# Engineering a nanobody against 4-hydroxy-tetrahydrodipicolinate reductase

The surface this nanobody covers on bacterial 4-hydroxy-tetrahydrodipicolinate reductase is built mainly from two helical stretches and neighboring strands. Acidic side chains lie across it, interspersed with lysines and with aliphatic and aromatic residues.

Target sequence: MIKVAVCGAMGRMGKEVCAAVNADSEMELAAQIDIAGDNFKSIEEAHKACDIDVLVDFTQPASIYENAKYCLNNGIKIVIGTTGLKDEEIEHLKKLSTENKTGCLIAPNFSTGAVLMMMFAQMAAKYFDNAEIIEYHHNQKKDAPSGTAIKTALMMSEAKDSFKGGNCPEKETIEGSRGGTSYSDIQIHSIRMPGFMASQEVLFGSFGQTLSIRHDSTDRKCYMPGVVMAVKHVFDKNDFVYGLENIMM

Starting nanobody: AVQLQASGGGFVQPGGSLRLSCAASGFKVSEYSMGWFRQAPGKEREFVSYINVVDGSTYYEDSVKGRFTISRDNSKNTVYLQMNSLRAEDTATYYCAAKKGPYPMTLDIDKVYWGQGTQVTVSS

The two are predicted to dock like this:
Amino acid sequence: MIKVAVCGAMGRMGKEVCAAVNADSEMELAAQIDIAGDNFKSIEEAHKACDIDVLVDFTQPASIYENAKYCLNNGIKIVIGTTGLKDEEIEHLKKLSTENKTGCLIAPNFSTGAVLMMMFAQMAAKYFDNAEIIEYHHNQKKDAPSGTAIKTALMMSEAKDSFKGGNCPEKETIEGSRGGTSYSDIQIHSIRMPGFMASQEVLFGSFGQTLSIRHDSTDRKCYMPGVVMAVKHVFDKNDFVYGLENIMM
Amino acid sequence: AVQLQASGGGFVQPGGSLRLSCAASGFKVSEYSMGWFRQAPGKEREFVSYINVVDGSTYYEDSVKGRFTISRDNSKNTVYLQMNSLRAEDTATYYCAAKKGPYPMTLDIDKVYWGQGTQVTVSS
């Protein structure tokens, strides 16, 4: 039984993680850590009271670096879902993980379907000269394109230096109607509409065929298989991993 | 082909300034994470600074924060490192670096394209 502690246990993601841990036959919830509620108030307090194999962190940018350092310096393997780590902090955590032989996984995205969509798009990019991305989000998302679309385009650009666009002299009679030109000349189109949570489609085309790779997320529970997979990975391994894709396939 | 030409190194007294340039050809600097590493004699090559392609954020090694500034001019396809308040410990060969893809440059070091180095020597 893997003894799991959850930091940020009273948050939306933290509650989902606690439920997922309790539902898995190979794991047990050893500690809940949060400044709110009837919980341990620090990782150190929980560590003194309980045996902890893996800590799952869904807290906030202000706390994650210190939380991760504590875990890695004390032999506690860590799965990080919290955003906001600076690149130099990530590099330091990699050094600590390696030197202390303590597993550490940082994932910007725990949706296995979204990760597979991006991986499949990268694979497909090698075989098509034309590709465009359409991403769909609720109408309260302020930035465009989405981080997932940007990451997908960058992964596709690793596989192919440039994509083709139109095969004629094009003219946009309404500015932006062909979308935003991104890495390797990939067009990204951003939809903002009630009814979507987070969806993305990558379209590829060639003579006589099209290929569409689409992921739709409608419920936060979709992240839990990825979190469980990450917990089991860091429990079994002493490696440092950035990105869920690097423990899949 | 990805080609990186670093220049602007030289001899400078402590407290002085230098500006390094990295001219790129064969790719658009706006589509890569661009950065600088350095290597002193007998030491490992170490991270200095870079611009992340994902969001344009800049990152600095702790000992150079507040003294060094990385910048990018997309129209000239060139990356700069402004080095102020130079110290003897900044003496090294400085390498321009480029990396495609979404991962932080320091986590994907084996995918980095390297320019030829330019020597910076800080001595009284």
């Amino acid at each position: 039984m893997i003894k799991v502690a959850v930091c940020g246990a009273m948050g939306r993601m933290g509650k989902e993680v606690c439920a997922a841990v309790n539902a898995d036959s190979e794991m047990e919830l050893a500690a809940q850590i949060d400044i709110a509620g009837d919980n341990f108030k620090s990782i150190e307090e929980a560590h003194k009271a309980c045996d902890i194999d893996v800590l799952v962190d869904f807290t906030q940018p202000a706390s994650i670096y210190e939380n991760a350092k504590y875990c890695l310096n004390n032999g506690i393997k860590i799965v990080i879902g919290t955003t906001g780590l600076k690149d130099e902090e990530i590099e330091h955590l990699k050094k600590l993980s390696t030197e202390n032989k303590t597993g550490c996984l940082i994932a910007p995205n725990f949706s296995t379907g979204a990760v597979l969509m991006m991986m499949f798009a990268q694979m497909a990019a090698k075989y098509f000269d034309n590709a465009e991305i359409i991403e769909y989000h609720h109408n309260q998302k302020k930035d465009a394109p989405s981080g997932t679309a940007i990451k997908t385009a960058l992964m596709m650009s690793e596989a192919k230096d440039s994509f083709k666009g139109g095969n004629c002299p094009e003219k946009e009679t309404i500015e932006g109607s062909r979308g935003g030109t991104s890495y390797s000349d990939i067009q990204i189109h951003s939809i903002r509409m009630p009814g979507f949570m987070a969806s993305q489609e990558v379209l590829f085309g060639s003579f006589g065929q099209t290929l569409s790779i689409r992921h739709d997320s409608t419920d936060r529970k979709c992240y839990m298989p990825g979190v469980v997979m990450a917990v089991k990975h860091v429990f079994d391994k002493n490696d440092f991993v950035y990105g869920l894709e690097n423990i899949m396939m | 082909a990805v080609q990186l030409q670093a220049s602007g190194g030289g001899f400078v007294q402590p407290g002085g300034s230098l500006r390094l340039s990295c001219a790129a050809s064969g790719f658009k600097v706006s589509e890569y994470s661009m950065g600088w590493f350095r290597q002193a004699p007998g030491k490992e090559r170490e991270f200095v600074s870079y611009i992340n392609v994902v969001d344009g954020s800049t990152y600095y090694e702790d000992s150079v924060k507040g003294r060094f500034t990385i910048s990018r001019d997309n129209s000239k396809n060139t990356v700069y490192l402004q080095m102020n308040s130079l110290r003897a410990e900044d003496t090294a060969t400085y390498y321009c670096a480029a990396k495609k893809g979404p991962y932080p440059m320091t986590l994907d070091i084996d995918k980095v394209y390297w320019g030829q180095g330019t020597q910076v020597t800080v001595s009284s």

All structures and binding outcomes described here come from computation, and none has been measured. Residues are numbered sequentially along each chain, not by an antibody convention.

In the starting complex, binder residues Tyr50, Asn52 and Tyr59 of CDR2 gather around target Asp87. In CDR3, Pro102 rests against the target helix bearing Leu154, while Tyr103, Pro104 and Leu107 meet target Tyr242. Each trial mutates the template, meaning the best design so far, and is compared with it.

## Trial 1: Y103R

Think of Y103R as a predicted upgrade to binding. In CDR3, Tyr103 lies against target Tyr242 and Glu245 and hydrogen bonds to Glu245 and Asn246. Arginine gives up those bonds but stays against Tyr242 and bonds to its backbone, while binder Lys100 gains a hydrogen bond to target Ser157. A positive charge plausibly suits this acidic neighborhood. The variant becomes the template.

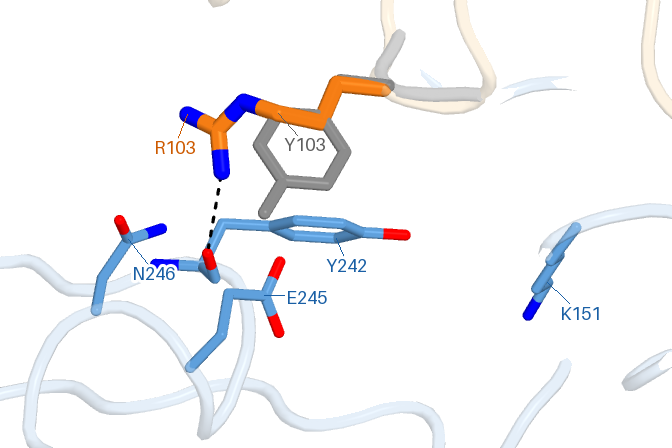
Y103R beside target Lys151, Tyr242, Glu245 and Asn246, with the old side chain gray, the new one orange and target residues blue. Here and below, any dashes link polar atoms that lie close in one sampled model; the text goes by what most predictions agree on, which may be fewer bonds.

## Trial 2: Y32R+Y59F+T106V

Under Y32R+Y59F+T106V, the predicted affinity moves sharply upward. Binder position 32, in CDR1, only grazes target Asp161 before and after. Binder Tyr59 touches target Lys86 and Asp87, whereas Phe59 lies along Asp87, Glu88 and Glu91. In CDR3, Val106 settles against target Glu91, which the template's threonine scarcely reaches. Binder Lys100 also leaves target Ser157 and bonds to the backbone of Glu158.

This trial alone cannot divide the credit. All three mutations pass into the template.

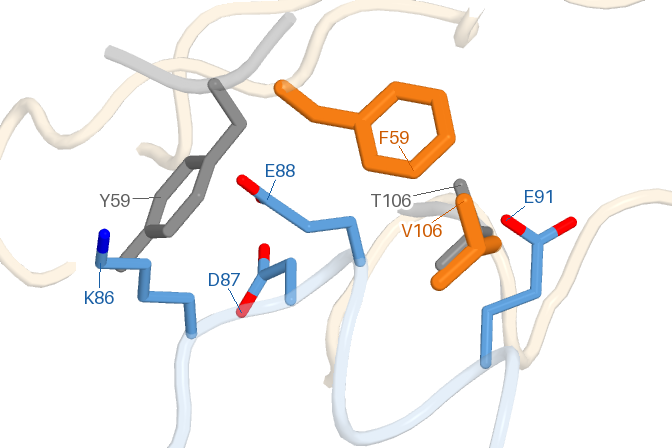
Y59F and T106V with target Lys86, Asp87, Glu88 and Glu91.

## Trial 3: V106T

The thing to know about V106T is that it weakens the modelled interaction. This reversion exchanges valine's packing against target Glu91 for a hydrogen bond to the same residue. A hydroxyl must shed water to make such a bond, so it may gain less than a similarly sized nonpolar group does by packing. Val106 stays.

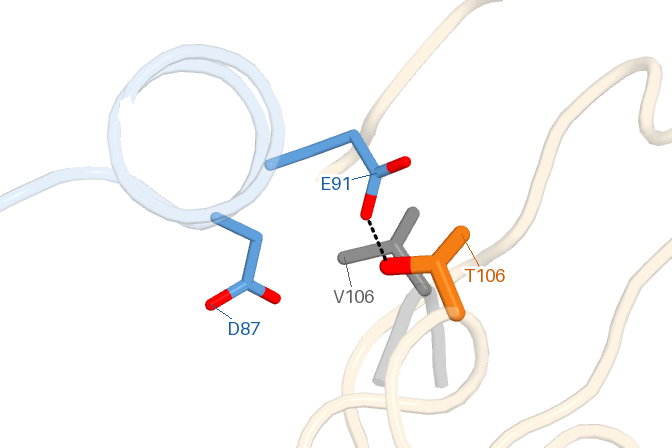
V106T with target Asp87 and Glu91.

## Trial 4: G101V

G101V is predicted to give a much poorer binder than the template. Gly101 of CDR3 only brushes target Leu154 and Glu158, and the valine variant cannot be placed reliably on the target. Glycine may allow a backbone turn or a close approach that a branched side chain prevents. The template keeps it.

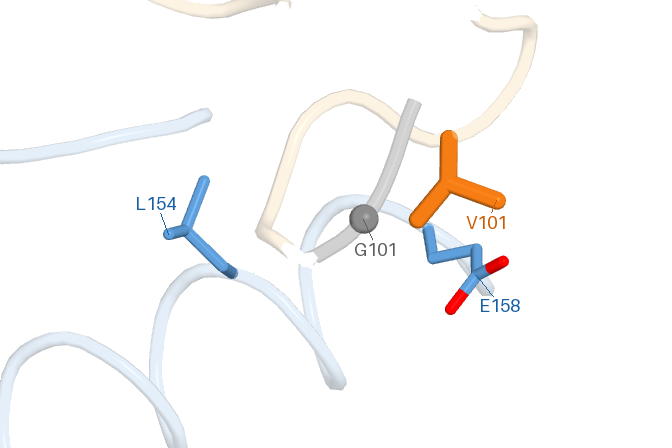
G101V laid onto the template's pose, with target Leu154 and Glu158.

## Trial 5: F59Y

For the F59Y variant, the computed strength of binding persists at about the template's level. Both rings lie along target Asp87, Glu88 and Glu91, and tyrosine adds a hydrogen bond to Glu91 without evident benefit. The shared ring appears to be what matters, which suggests that Y59F contributes little to the gain in trial 2. The template retains Phe59.

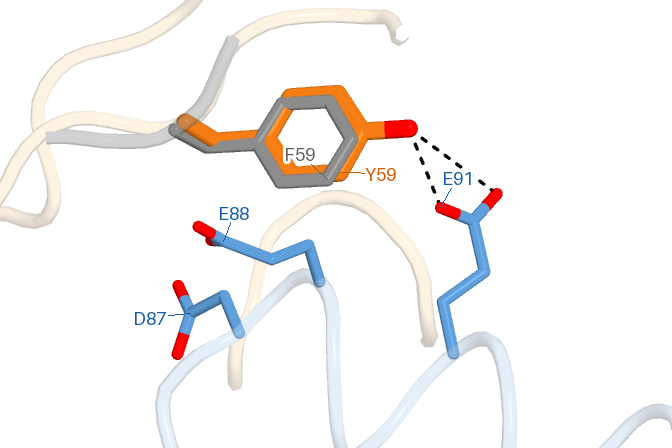
F59Y with target Asp87, Glu88 and Glu91.

## Trial 6: E31Y+V53L+V106K

E31Y+V53L+V106K yields a far worse binder, by prediction. In the template, Glu31 of CDR1 touches target Tyr183 and bonds to the backbone of Ser184. Binder Val53 meets target Leu154, and binder Val106 meets target Glu91. All three replacements are larger and could crowd these contacts, but no dependable complex emerges and no single mutation can be blamed. None is kept.

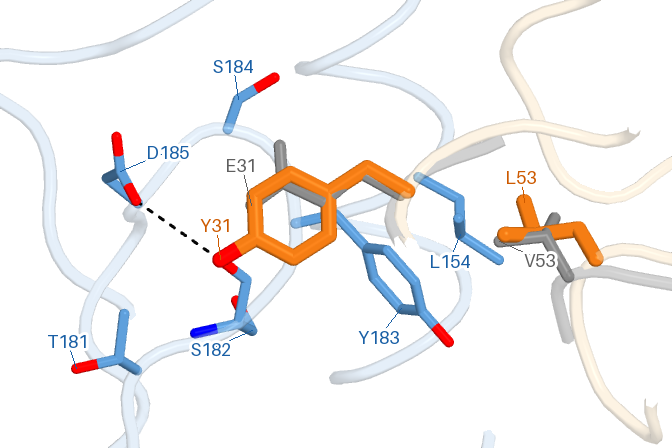
E31Y and V53L with target Leu154 and the stretch from Thr181 to Asp185.

## Trial 7: Y50K

Think of Y50K as a large downgrade to predicted binding. Tyr50 of CDR2 both leans on target Asp87 and hydrogen bonds to it. Lysine could in principle pair with that aspartate, yet the variant's placement is uncertain. A flexible, charged chain seems a poor substitute for a rigid ring that holds its hydroxyl in position. Tyr50 remains.

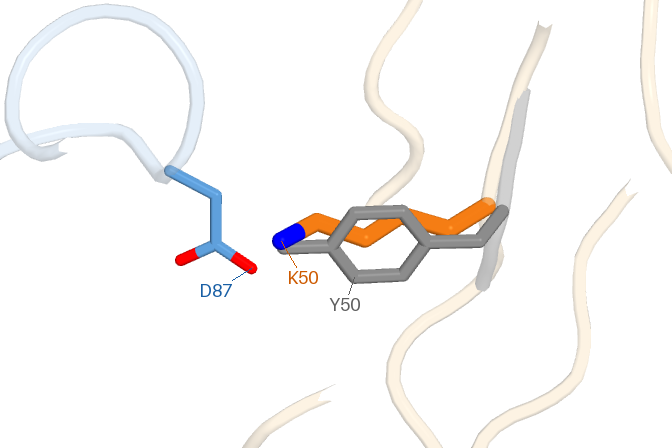
Y50K laid onto the template's pose, with target Asp87.

## Trial 8: P102T

Under P102T, the computed affinity moves steeply downward. Pro102 of CDR3 nestles against Lys151, Leu154 and Met155 on a target helix, while the threonine variant has no trustworthy bound arrangement. Threonine frees the backbone and brings a hydroxyl to a largely nonpolar contact, and either change could be costly. The template is unchanged.

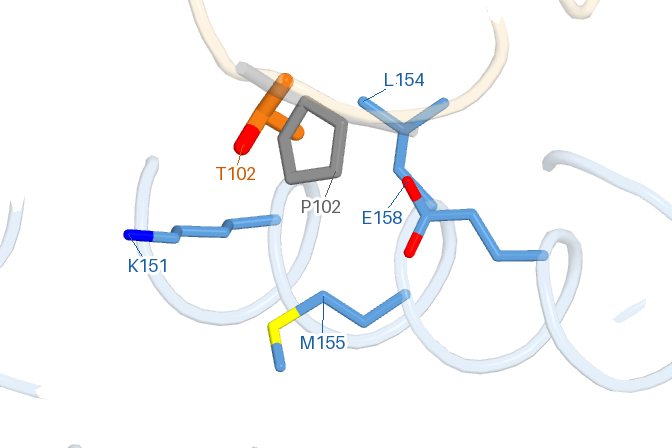
P102T with target Lys151, Leu154, Met155 and Glu158.

## Trial 9: N52H

The thing to know about N52H is that it greatly weakens the predicted interaction. Asn52 of CDR2 hydrogen bonds to target Asp87, which histidine hardly touches. Binder Phe59 also loses contact with target Glu88, although binder Lys100 gains a bond to the backbone of target Ser157. The bulkier ring probably cannot present a donor where the amide does. Asn52 is retained.

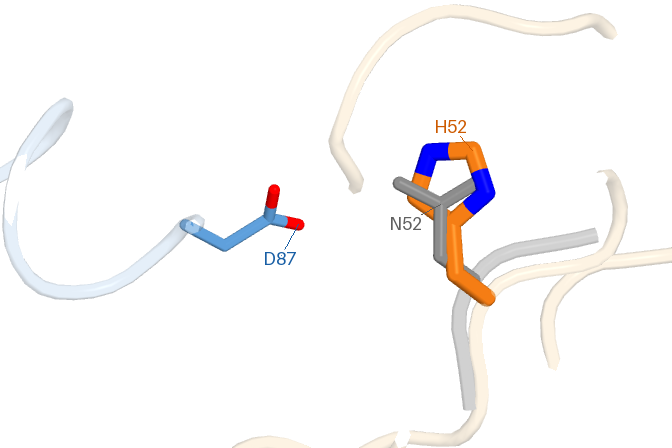
N52H with target Asp87.

## Trial 10: F59K

With F59K, the nanobody is expected to bind far more poorly than the template. Phenylalanine spans target Asp87, Glu88 and Glu91, but lysine holds only Asp87. That aspartate also loses its hydrogen bond from binder Asn52 and its contact with binder Pro104. The ring may therefore help seat its neighbors in a way that complementary charge cannot. Phe59 stays.

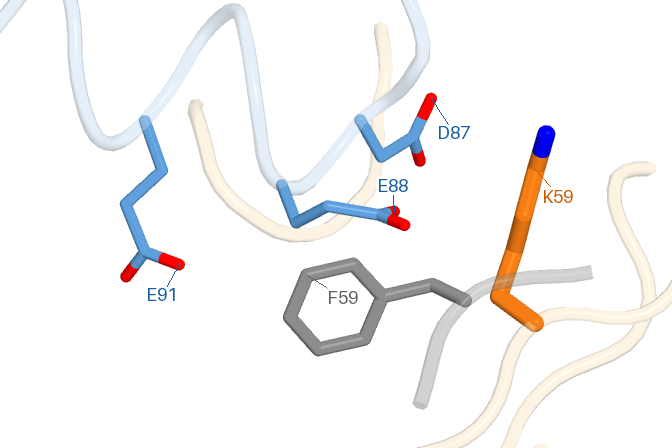
F59K with target Asp87, Glu88 and Glu91.

## Trial 11: P102L

For the P102L variant, the modelled strength of binding shrinks greatly. Proline's fit against target Lys151, Leu154 and Met155 gives way to a complex too uncertain to interpret. Since nonpolar leucine suffers as threonine does, polarity alone is an unlikely cause. Proline's compact shape or its restraint of the loop better explains both results, and it stays in the template.

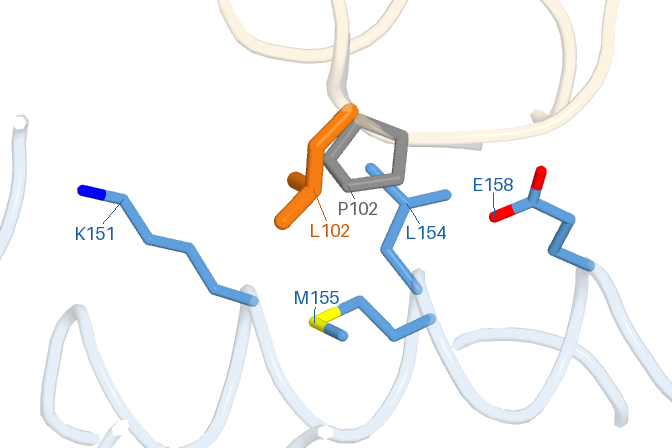
P102L with target Lys151, Leu154, Met155 and Glu158.

## Trial 12: V53T+F59L+G101T

V53T+F59L+G101T makes a much worse binder in the prediction. The mutations add a hydroxyl beside target Leu154, remove the ring lying along target Asp87, Glu88 and Glu91, and put a branched residue in place of the CDR3 glycine. The new contacts cannot be assigned with confidence. The result echoes G101V, but any of the three could contribute, and all are discarded.

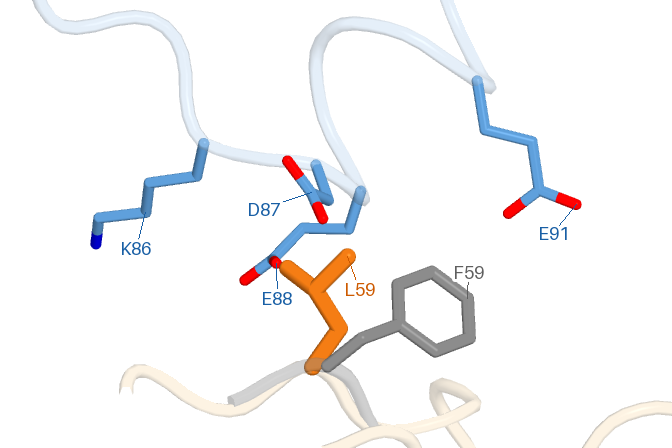
F59L laid onto the template's pose, with target Lys86, Asp87, Glu88 and Glu91.

## Trial 13: F59R

Think of F59R as a downgrade to computed binding. Arginine merely skims target Asp87 and Glu88 and gives up the ring's contact with Glu91. As with lysine, binder Asn52 and Pro104 lose their hold on target Asp87. The penalty is smaller here, but both results suggest that this acidic helix prefers an aromatic ring to a positive charge at binder position 59. The template stands.

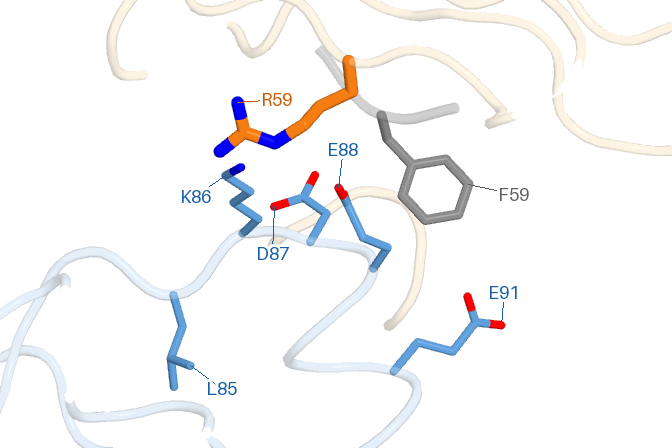
F59R with target Leu85, Lys86, Asp87, Glu88 and Glu91.

## Trial 14: R32K+F59R+P102A

Under R32K+F59R+P102A, the expected affinity moves far downward. R32K conserves the charge near target Asp161, F59R removes the ring beside target Asp87, and P102A removes the proline against target Leu154. No reliable placement is found. F59R is unfavorable alone and other Pro102 replacements are costly, so both changes are suspects, though their shares are unknown. Nothing is carried forward.

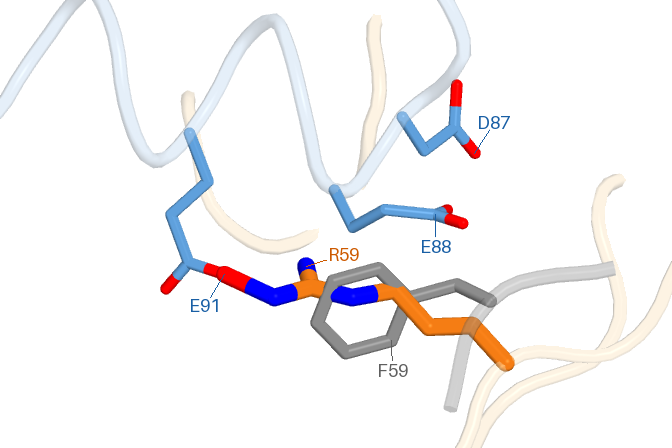
F59R with target Asp87, Glu88 and Glu91.

## Trial 15: R32Y

The thing to know about R32Y is that it weakens the predicted interaction. Binder Arg32 only grazes target Asp161, and tyrosine makes no steady contact. Binder Lys100 shifts its backbone bond from target Glu158 back to Ser157, and the backbone of binder Val53 regains a bond to target Tyr183.

These contacts do not clearly explain the loss. Arginine may act through longer-range attraction to the acidic surface or by influencing Lys100, and it remains in the template.

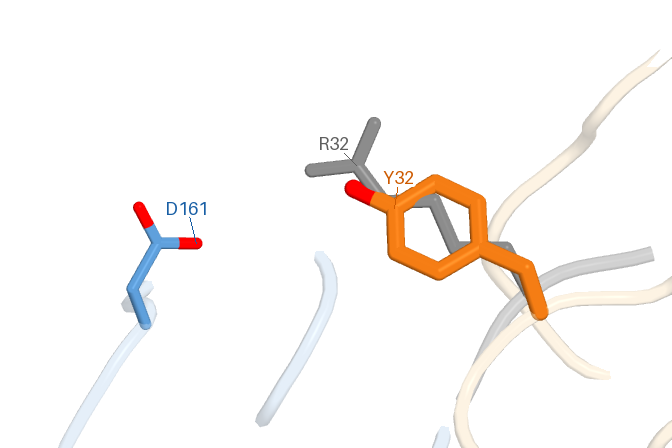
R32Y with target Asp161.

## Trial 16: N52Q

N52Q likely makes a poorer binder than the template, according to the prediction. Glutamine keeps the amide but carries it one carbon farther out. The hydrogen bond to target Asp87 fades to a glancing contact, and binder Phe59 again loses target Glu88. Together with N52H, this points to a need for asparagine's particular reach. The mutation is dropped.

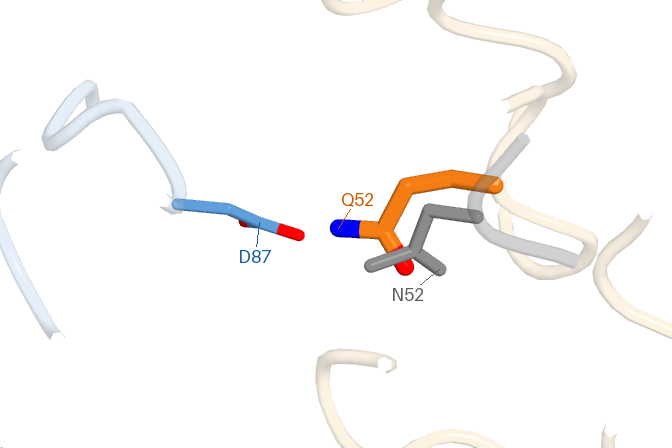
N52Q with target Asp87.

## Trial 17: R103E

For the R103E variant, the predicted strength of binding shrinks. Arginine's bond to the backbone of target Tyr242 disappears, and glutamate puts a negative charge near target Glu158 and Glu245. Binder Lys111 gains a salt bridge to Glu158, apparently too little to offset the repulsion and the lost bond. Arg103 is kept.

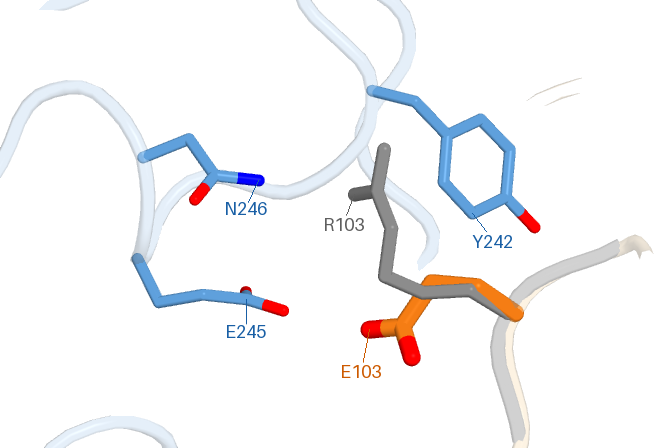
R103E with target Tyr242, Glu245 and Asn246.

## The final design: Y32R+Y59F+Y103R+T106V

The best design is the template established in trial 2. It is predicted to bind far better than the starting nanobody, and its interface is modelled with confidence.

Final sequence: AVQLQASGGGFVQPGGSLRLSCAASGFKVSERSMGWFRQAPGKEREFVSYINVVDGSTFYEDSVKGRFTISRDNSKNTVYLQMNSLRAEDTATYYCAAKKGPRPMVLDIDKVYWGQGTQVTVSS

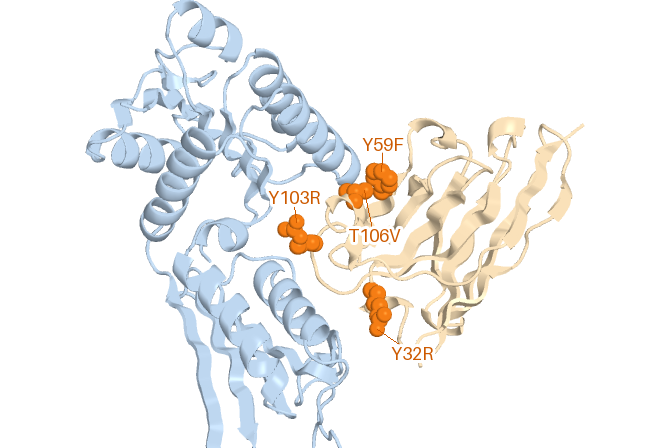
The whole final complex, with the target pale blue, the binder pale orange and side chains that differ from the start as orange spheres.

## What this target wants from a binder

Along the target helix carrying Asp87, Glu88 and Glu91, the predictions favor close packing and precisely placed hydrogen bonds. Binder Tyr50 and Asn52 both bond to Asp87, position 59 takes either phenylalanine or tyrosine, and position 106 does better with valine than threonine. Added hydrogen bonds to target Glu91 bring no predicted benefit.

In CDR3, the predictions favor Gly101 and Pro102 beside the target helix carrying Leu154, and arginine at 103 to reach the backbone of target Tyr242. Arginine is also preferred to tyrosine at binder position 32, despite little direct contact.

Other contacts are present but untested by mutation. Binder Pro104 lies against target Asp87 and Tyr242, and binder Leu107 against target Ile90, Phe240 and Tyr242. Binder Lys28, Lys65 and Lys100 form salt bridges with target Asp185, Glu88 and Asp161, respectively.

The predictions argue against enlarging binder Asn52, putting a branched residue at 101, replacing Pro102 or placing an acid at 103. They also disfavor trading the rings at 50 and 59 for positive side chains. Acidic as this surface is, positive charge appears to help only where it leaves the packing around target Asp87 intact.